Researcher: The target is an RNA-binding protein from Pedobacter frigoris.
Target sequence: MVKLHVVGFPSHFGEIELLELFSLYVIVDDLYFVTDRNTGLKLGYAFVGLKDEIAADRAIANINGSMIGRNKLKVSLAITRSSK
Starting nanobody, numbered sequentially along the chain: QVQLVESGGGLVQAGGSLRLSCAASGSKYVPDVMGWYRQAPGKERELVAAILASGRNIYYADSVKGRFTISRDNAKNTVYLQMNSLKPEDTAVYYCAAYQKADFIVYWGQGTQVTVSS

This is the structural model for those sequences.
Amino acid sequence: MVKLHVVGFPSHFGEIELLELFSLYVIVDDLYFVTDRNTGLKLGYAFVGLKDEIAADRAIANINGSMIGRNKLKVSLAITRSSK
Amino acid sequence: QVQLVESGGGLVQAGGSLRLSCAASGSKYVPDVMGWYRQAPGKERELVAAILASGRNIYYADSVKGRFTISRDNAKNTVYLQMNSLKPEDTAVYYCAAYQKADFIVYWGQGTQVTVSS
């Protein structure tokens, strides 16, 4: 599993909206929104788990830098250590 | 306005099965994504499963993989969740959700209670 770091999506976006976006290009294996440990509030970034680096490259090539209204998405490889 | 109507919830013993259904009405278009969330008392709502209109891309939460199966019937704008090998930790209110990309709106059902007794 290769994880992508995703920021820049509209603040109201949840799992279904990101699934729709990524699923145009790749199969999403895992999806996680980062939240503040104390408040539980979403911090504005997410991790998307994909099968392999081929899927990751396709997702980045098609999604990174794209616009949702005024919001510009940034999609990049996450830290490659053992974190899920 | 899109309306989602869930059915199929109830009380079941651990190891049992239930099948949830959710029909979307009031939409001219097939929703881009349909799915199921659940919320147990004292916990945050979590996405359980989702399926795109193509039927090709399906998502499952790790806690339900191999036990739950999502499917959809686009002619009826209906999504199904077959829940097998149910555990007490599956006890929650299950919410149907439908997403239409054109307006960036997620529509929600009122929820259906699933209770799994040990």
Whatever we say here about structure or binding is a computed prediction, not a measurement. The first design carries two mutations, N57M in CDR2 and K101Q in CDR3. How does it compare with the starting nanobody?

Modeller: It underperforms in silico by a wide margin, so the start remains the incumbent. There, the binder's Asn57 rests against the target's Ser23, while Lys101 touches Glu20 and forms a salt bridge with it. The model finds no reliable placement for the variant. Glutamine has no charge to offer Glu20, which probably hurts, but the pair can't be separated.

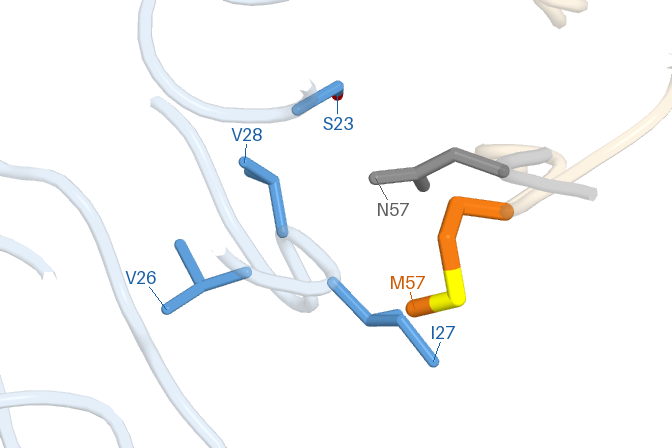
N57M laid onto the earlier design's pose, with the old side chain in gray, the new one in orange and target residues Ser23, Val26, Ile27 and Val28 in blue. Each close-up shows one of several predicted models, with close polar atoms joined by dashes; the text counts only contacts that most of the models share.

Researcher: Next come D32E in CDR1 and F104A in CDR3, again on the starting nanobody. What happens?

Modeller: The design roughly matches the incumbent in silico, and the incumbent stays. Asp32 sits near the target's Glu20, negative facing negative, and Glu32 keeps that charge while making only marginal contact. Phe104 lies against Phe13 and Ile68; Ala104 merely grazes His12. Losing that much contact might be expected to cost something, so the contacts don't explain the even result.

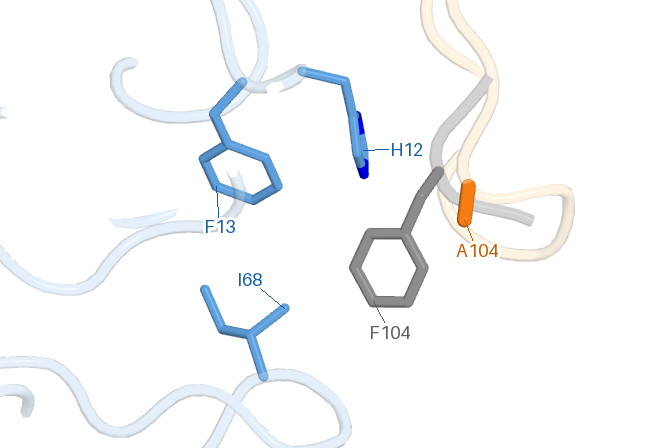
F104A beside target residues His12, Phe13 and Ile68.

Researcher: What about L52I in CDR2 together with Y99H in CDR3?

Modeller: In silico this one underperforms badly, and the incumbent is unchanged. Leu52 touches Ser23, and Tyr99 touches Ile16, Glu17 and Glu20. No trustworthy pose comes back for the variant, so its new contacts are unknown. Histidine's ring is smaller and more polar than tyrosine's, which may suit Ile16 less well, but L52I could share the blame.

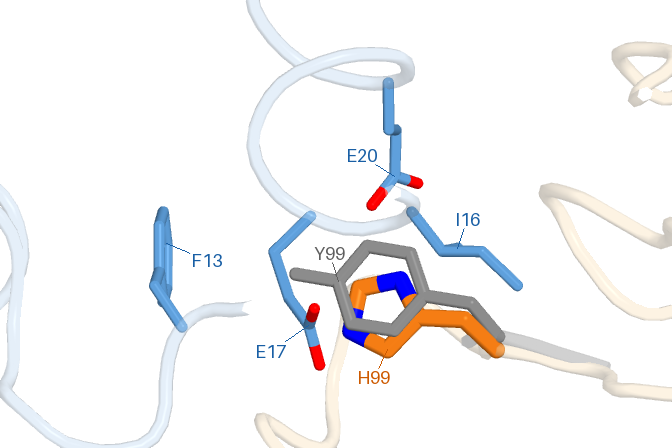
Y99H beside target residues Phe13, Ile16, Glu17 and Glu20.

Researcher: Now two CDR2 mutations, A50Y and Y59V. Does the incumbent hold?

Modeller: It does: the double mutant underperforms in silico by a large margin. Ala50 only skims Leu19 on the target, whereas Tyr59 lies against Leu19 and Asp30. The prediction doesn't settle on a dependable arrangement for the new pair. One side chain grows a great deal and the other loses its ring; either could be the problem.

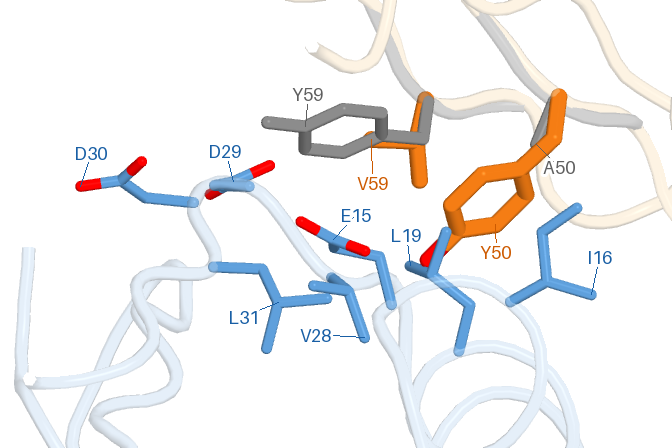
Y59V and A50Y laid onto the earlier design's pose, near target residues Glu15, Ile16, Leu19, Val28, Asp29, Asp30 and Leu31.

Researcher: Y99E is a single mutation in CDR3. How does the design fare?

Modeller: Far behind the incumbent, which it underperforms in silico, so Tyr99 stays. That tyrosine touches Ile16, Glu17 and Glu20, and the model can't confidently place its replacement. Here the loss belongs to one mutation. A likely reason is charge: glutamate brings a negative group to a spot already facing two target glutamates.

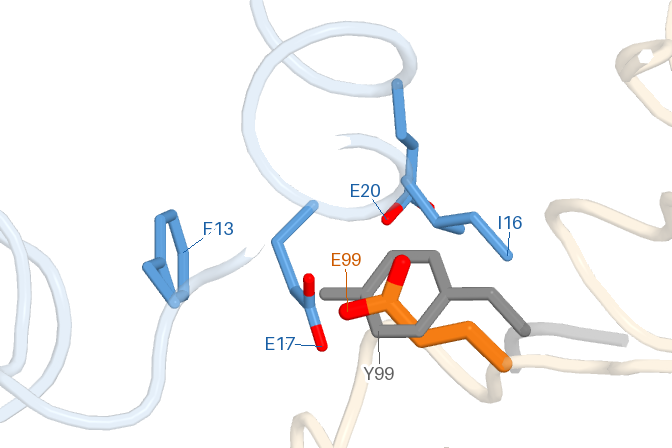
Y99E beside target residues Phe13, Ile16, Glu17 and Glu20.

Researcher: Another single mutation, this time Y59N in CDR2. What is the outcome?

Modeller: Y59N underperforms in silico, again by a wide margin, and isn't carried forward. In the incumbent, Tyr59 covers parts of Leu19 and Asp30. With asparagine the predicted pose is too uncertain to read. Since nothing else changes, position 59 is responsible, and the likeliest reason is that a small polar side chain can't replace the contact surface of an aromatic ring.

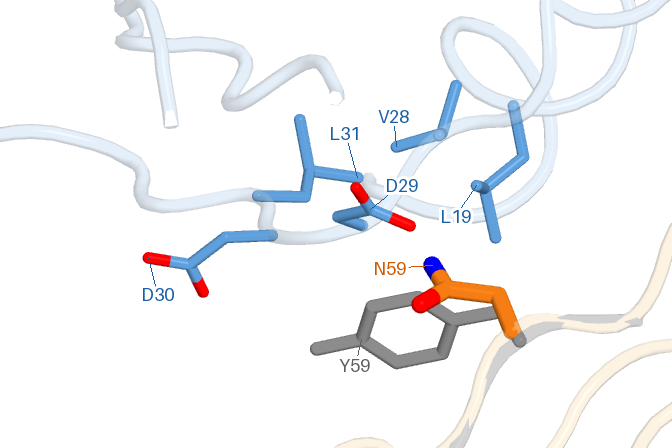
Y59N laid onto the earlier design's pose, near target residues Leu19, Val28, Asp29, Asp30 and Leu31.

Researcher: I58D in CDR2 is paired with Y99F in CDR3. What does removing only tyrosine's hydroxyl do in that company?

Modeller: The pair underperforms in silico by a large margin, leaving the incumbent in place. Ile58 has no lasting contact with the target, while Tyr99 meets Ile16, Glu17 and Glu20. Phenylalanine keeps the ring but loses the polar group, which may matter beside two glutamates. Aspartate at 58 is also a drastic change, though, and without a confident pose the two effects stay tangled.

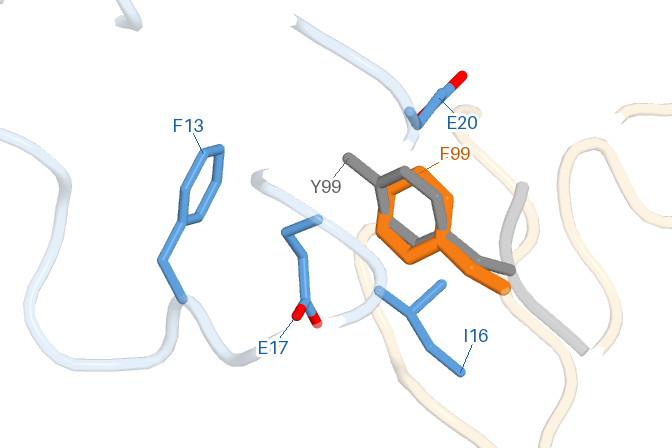
Y99F beside target residues Phe13, Ile16, Glu17 and Glu20.

Researcher: V33A trims a CDR1 side chain. Does that help or hurt?

Modeller: It outperforms the incumbent in silico and becomes the new one. Val33 touches Ile16 and Glu20, and Ala33 still touches both. The differences lie around it: Asp32 and Leu52 gain contact with Glu20, and Tyr37 hydrogen-bonds to the backbone of Ile16, while Tyr37 and Tyr99 lose their side-chain contacts with Ile16. The smaller residue possibly gives its neighbours room to adjust.

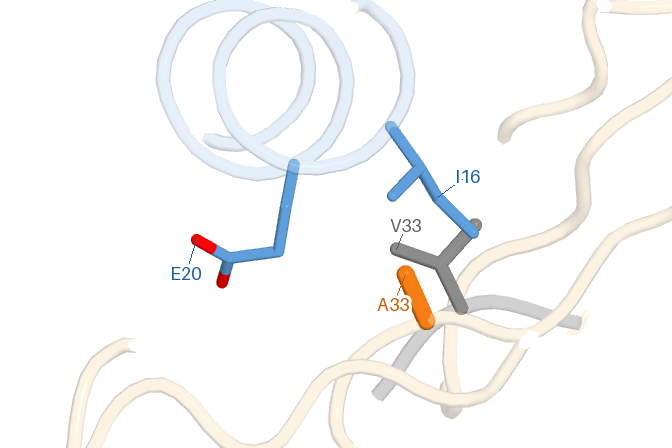
V33A beside target residues Ile16 and Glu20.

Researcher: With V33A now in the incumbent, the next design adds Y59A in CDR2 and F104D in CDR3. Where does it land?

Modeller: Well below: it underperforms in silico by a wide margin, and neither mutation is kept. Tyr59 now touches only Leu19, and Phe104 still lies against Phe13 and Ile68. The variant gets no pose worth interpreting. Aspartate puts a charge where the target offers two hydrophobic side chains, a plausible cause, but Y59A removes a ring at the same time.

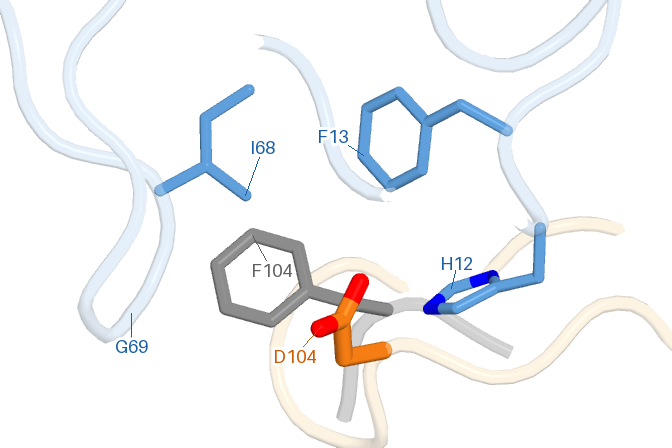
F104D laid onto the earlier design's pose, near target residues His12, Phe13, Ile68 and Gly69.

Researcher: The same two positions change again, to Y59H and F104L. Is the result any different?

Modeller: This design outperforms the incumbent in silico, so both mutations are carried forward. His59 keeps the contact with Leu19, and Leu104 keeps those with Phe13 and Ile68. Histidine still offers a ring and leucine is still hydrophobic, which fits their being accepted. Why the pair improves on the original isn't visible in the contacts, nor is either one's share.

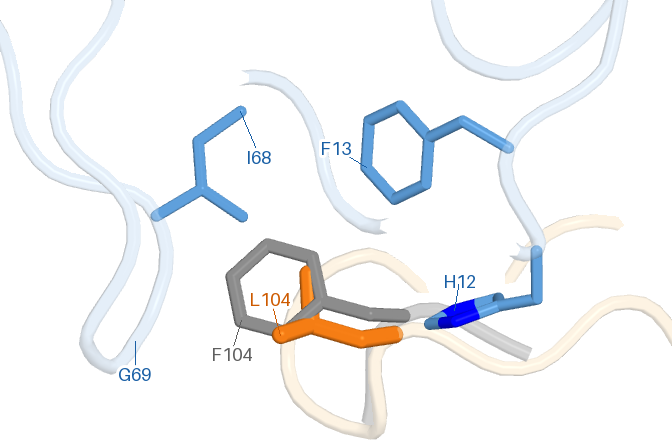
F104L beside target residues His12, Phe13, Ile68 and Gly69.

Researcher: Now Y29F in CDR1 and V106T in CDR3, on the updated incumbent. Any change?

Modeller: The two are about level in silico, and the incumbent stays. Residue 29 has no steady contact with the target in either form. Val106 touches Ile16 and Glu17; Thr106 instead hydrogen-bonds to Glu17. Elsewhere, Tyr37, Asn57 and Tyr99 gain interactions with Glu15, Ser23 and Phe13, while Leu52 loses Ser23 and Leu104 loses Phe13. The gains and losses may simply offset each other.

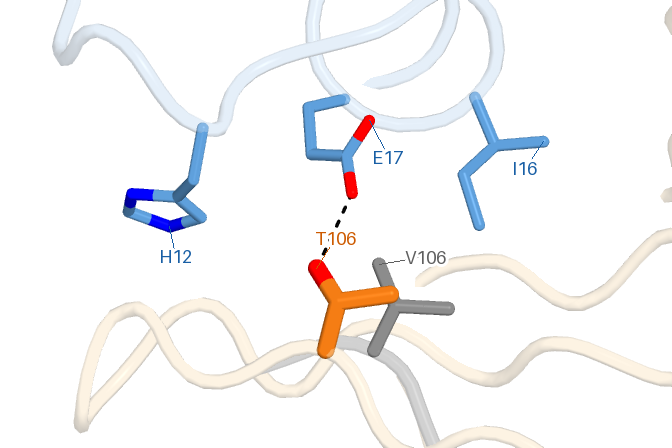
V106T beside target residues His12, Ile16 and Glu17.

Researcher: V106T returns, this time with K101R, also in CDR3. What does that combination do?

Modeller: It outperforms the incumbent in silico, and both mutations stay. Arg101 retains lysine's contact and salt bridge with Glu20 and also reaches Leu24. Thr106 hydrogen-bonds to Glu17 but gives up Ile16. Further away, the binder's Glu44 meets Gly40 and Leu41, while Leu52 loses its contact with Ser23. Arginine keeps the positive charge on a larger side chain, which may help, though no design tests it alone.

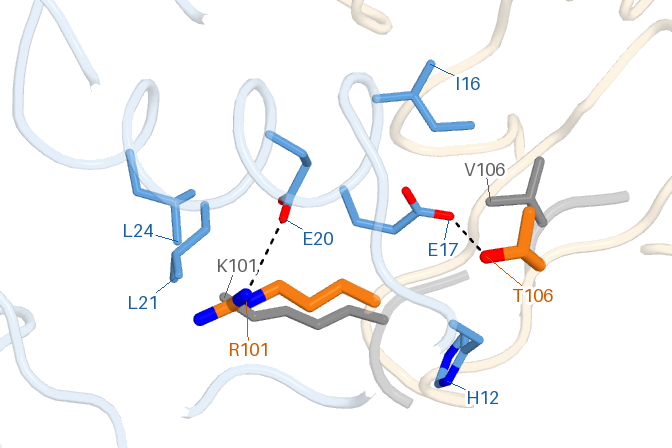
K101R and V106T beside target residues His12, Ile16, Glu17, Glu20, Leu21 and Leu24.

Researcher: In CDR1, D32N removes a negative charge and G35R adds a positive one. How does the design do?

Modeller: Poorly: it underperforms in silico by a large margin, and the incumbent stands. Asp32 touches Glu20 despite the like charges, so neutralising it looks reasonable on paper. Gly35 just reaches Ile16. The model offers no dependable pose. Replacing glycine with something as large as arginine is a plausible source of trouble, but D32N can't be cleared or blamed from this pair.

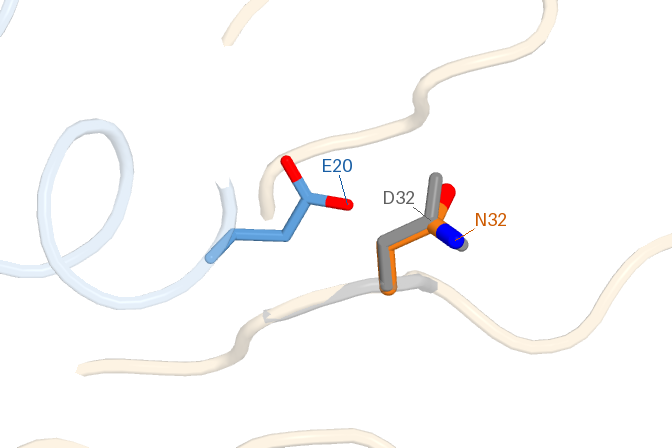
D32N laid onto the earlier design's pose, near target residue Glu20.

Researcher: Two neighbours in CDR2 change together, L52N and A53K. What is the verdict?

Modeller: The pair outperforms the incumbent in silico and is carried forward. Leu52 touches Leu19 and Glu20; Asn52 touches Leu19 and Ser23. Residue 53 goes from no steady contact to a hydrogen bond from its own backbone to Glu20. Ala33 gains a backbone hydrogen bond to Glu20 too, and Asn57 picks up Leu19 and a hydrogen bond to Ser23. Arg101, however, loses both its contact and its salt bridge with Glu20. A polar residue may suit Ser23 better than leucine does, but the credit is shared.

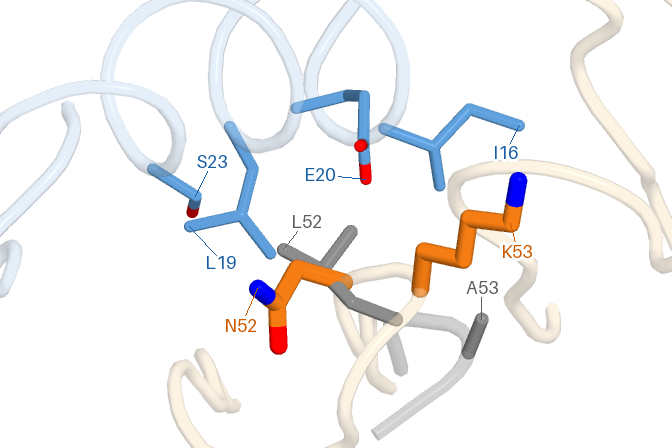
L52N and A53K beside target residues Ile16, Leu19, Glu20 and Ser23.

Researcher: On that incumbent, G35W goes into CDR1 and N57L into CDR2. Does the design keep up?

Modeller: No, it underperforms in silico by a wide margin. Asn57 is now busy: it touches Leu19, Ser23, Ile27 and Val28, and hydrogen-bonds to Ser23 and to the backbones of Val26 and Val28. Leucine's side chain can't form hydrogen bonds, a likely cost. Tryptophan is also far larger than the glycine near Ile16, and with no reliable pose the damage can't be divided.

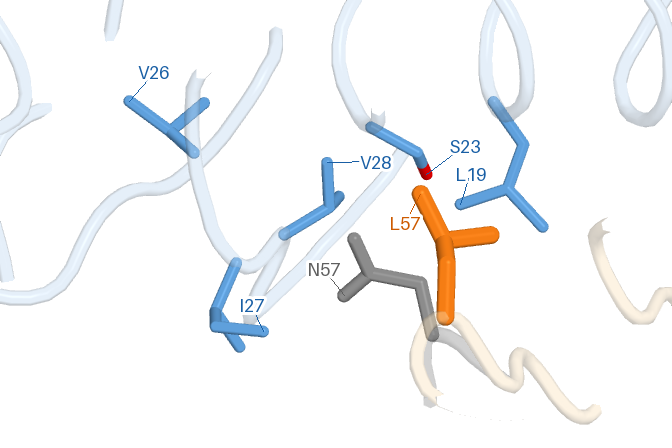
N57L laid onto the earlier design's pose, near target residues Leu19, Ser23, Val26, Ile27 and Val28.

Researcher: N52S changes one CDR2 residue to a smaller polar one. Is anything lost?

Modeller: Hardly anything: the design performs on a par with the incumbent in silico, and Asn52 is retained. Asn52 rests on Leu19 and Ser23, whereas Ser52 only brushes Leu19, Glu20 and Ser23. Its contacts at this position therefore seem to carry little of the predicted binding, and a small polar residue appears sufficient.

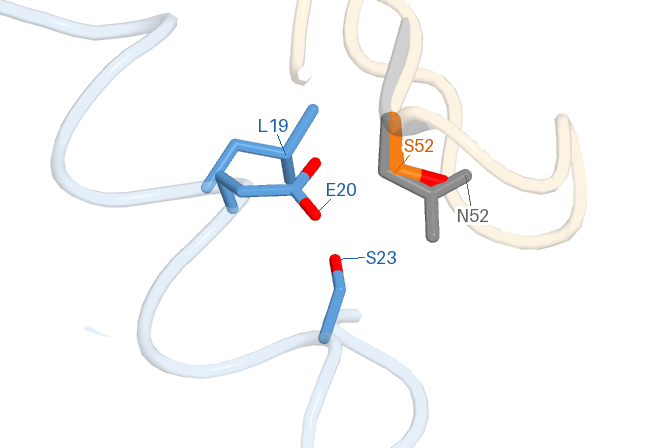
N52S beside target residues Leu19, Glu20 and Ser23.

Researcher: N57S in CDR2 and Y99N in CDR3 both introduce smaller side chains. What follows?

Modeller: The design underperforms in silico by a large margin, so the incumbent keeps both residues. Ser57 holds on to Leu19, Val28 and hydrogen bonds to Ser23 and the backbone of Val28, but loses Ile27 and the bond to the backbone of Val26. Tyr99 touches Phe13, Ile16, Glu17 and Glu20; Asn99 keeps only Ile16. Ala50 loses Ile16 as well. Reduced size probably explains much of the lost contact, though not which mutation costs more.

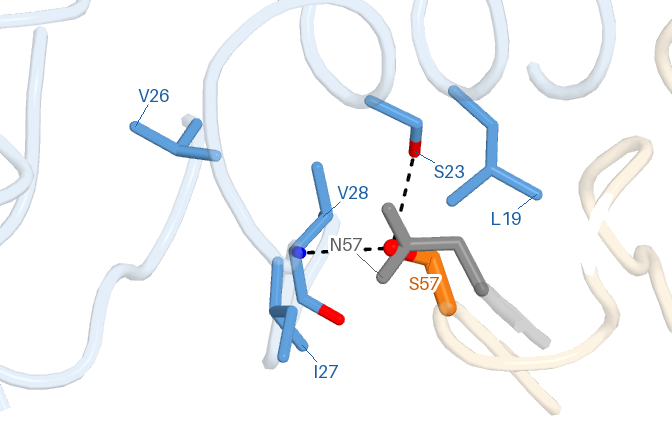
N57S beside target residues Leu19, Ser23, Val26, Ile27 and Val28.

Researcher: G35D tests CDR1 position 35 by itself. How does it score against the incumbent?

Modeller: It underperforms in silico, and by a lot, so Gly35 stays. The glycine has only slight contact with Ile16, and the aspartate version yields no confident arrangement. This loss does belong to position 35 alone. Aspartate adds both bulk and a charge close to a hydrophobic target residue, and either may be what isn't tolerated.

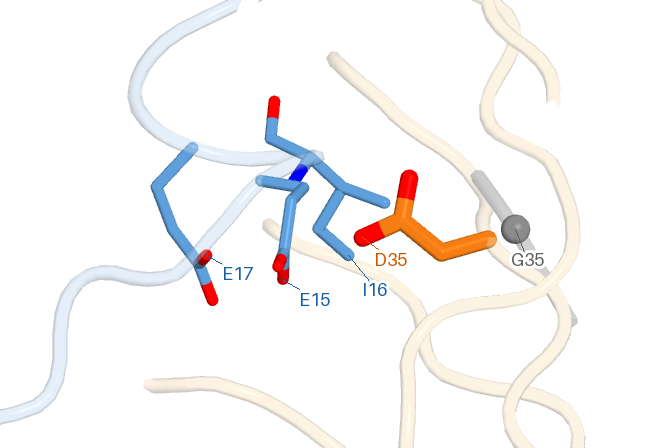
G35D laid onto the earlier design's pose, near target residues Glu15, Ile16 and Glu17.

Researcher: Then N52D in CDR2 with Y99K in CDR3. Does a positive charge facing the target's glutamates pay off?

Modeller: Not in this pairing: the design underperforms in silico, clearly though not drastically, and the incumbent remains. Lys99 keeps Phe13, Glu17 and Glu20 but loses Ile16, and Asp52 keeps Ser23 but loses Leu19. Arg101 regains contact with Glu20, yet Ala33 and Lys53 both lose their backbone hydrogen bonds to it. Asp52 adds negative charge near Glu20, which may contribute, but the pair isn't separable.

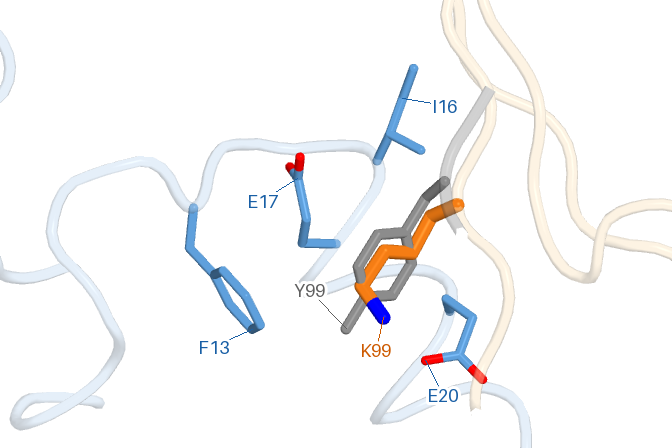
Y99K beside target residues Phe13, Ile16, Glu17 and Glu20.

Researcher: Which design comes out best overall, and what does it contain?

Modeller: The best is the incumbent that gained L52N and A53K. It carries V33A, L52N, A53K, Y59H, K101R, F104L and V106T, and it outperforms the starting nanobody in silico by a wide margin.
Final sequence: QVQLVESGGGLVQAGGSLRLSCAASGSKYVPDAMGWYRQAPGKERELVAAINKSGRNIHYADSVKGRFTISRDNAKNTVYLQMNSLKPEDTAVYYCAAYQRADLITYWGQGTQVTVSS

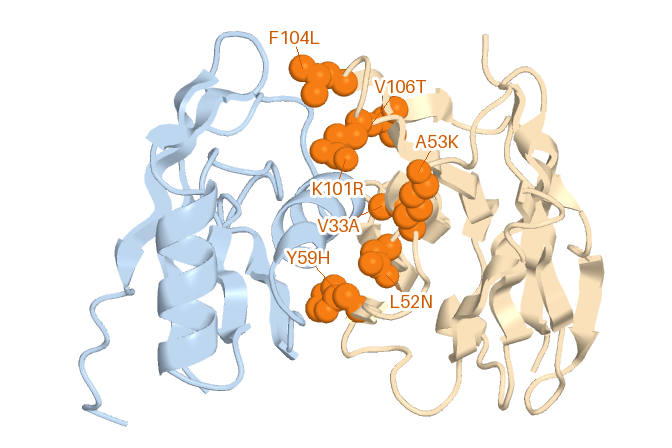
The whole final complex, with the target in pale blue, the binder in pale orange and the side chains that differ from the start as orange spheres.

Researcher: What does this target want from a binder, then?

Modeller: The predictions favor a tyrosine at 99, touching Phe13, Ile16, Glu17 and Glu20. Every replacement tried there loses, although only glutamate is tested alone. They also favor asparagine at 57, whose side chain both touches the target and hydrogen-bonds around Ser23, Val26 and Val28; its three replacements all fail, each in company. Position 59 appears to need a ring: histidine is accepted, and asparagine alone fails badly.

At 35, glycine looks essential, since aspartate alone is very costly and both larger replacements sit in losing pairs. Position 33 does better with alanine than valine. At 104, a hydrophobic residue such as leucine suits Phe13 and Ile68; alanine is tolerated in one pair, while aspartate appears in a failed one. A small polar residue serves at 52, and threonine at 106 can hydrogen-bond to Glu17.

Positive charge at 101 is favored near Glu20, although the best design does without the salt bridge itself. Lysine at 53 belongs to a winning pair, so its own value is unproven, as is the effect of neutralising Asp32. Above all, the predictions advise against adding negative charge opposite Glu17 and Glu20, putting bulk or charge at 35, or trading the side chains at 57 and 99 for ones that give up their contacts.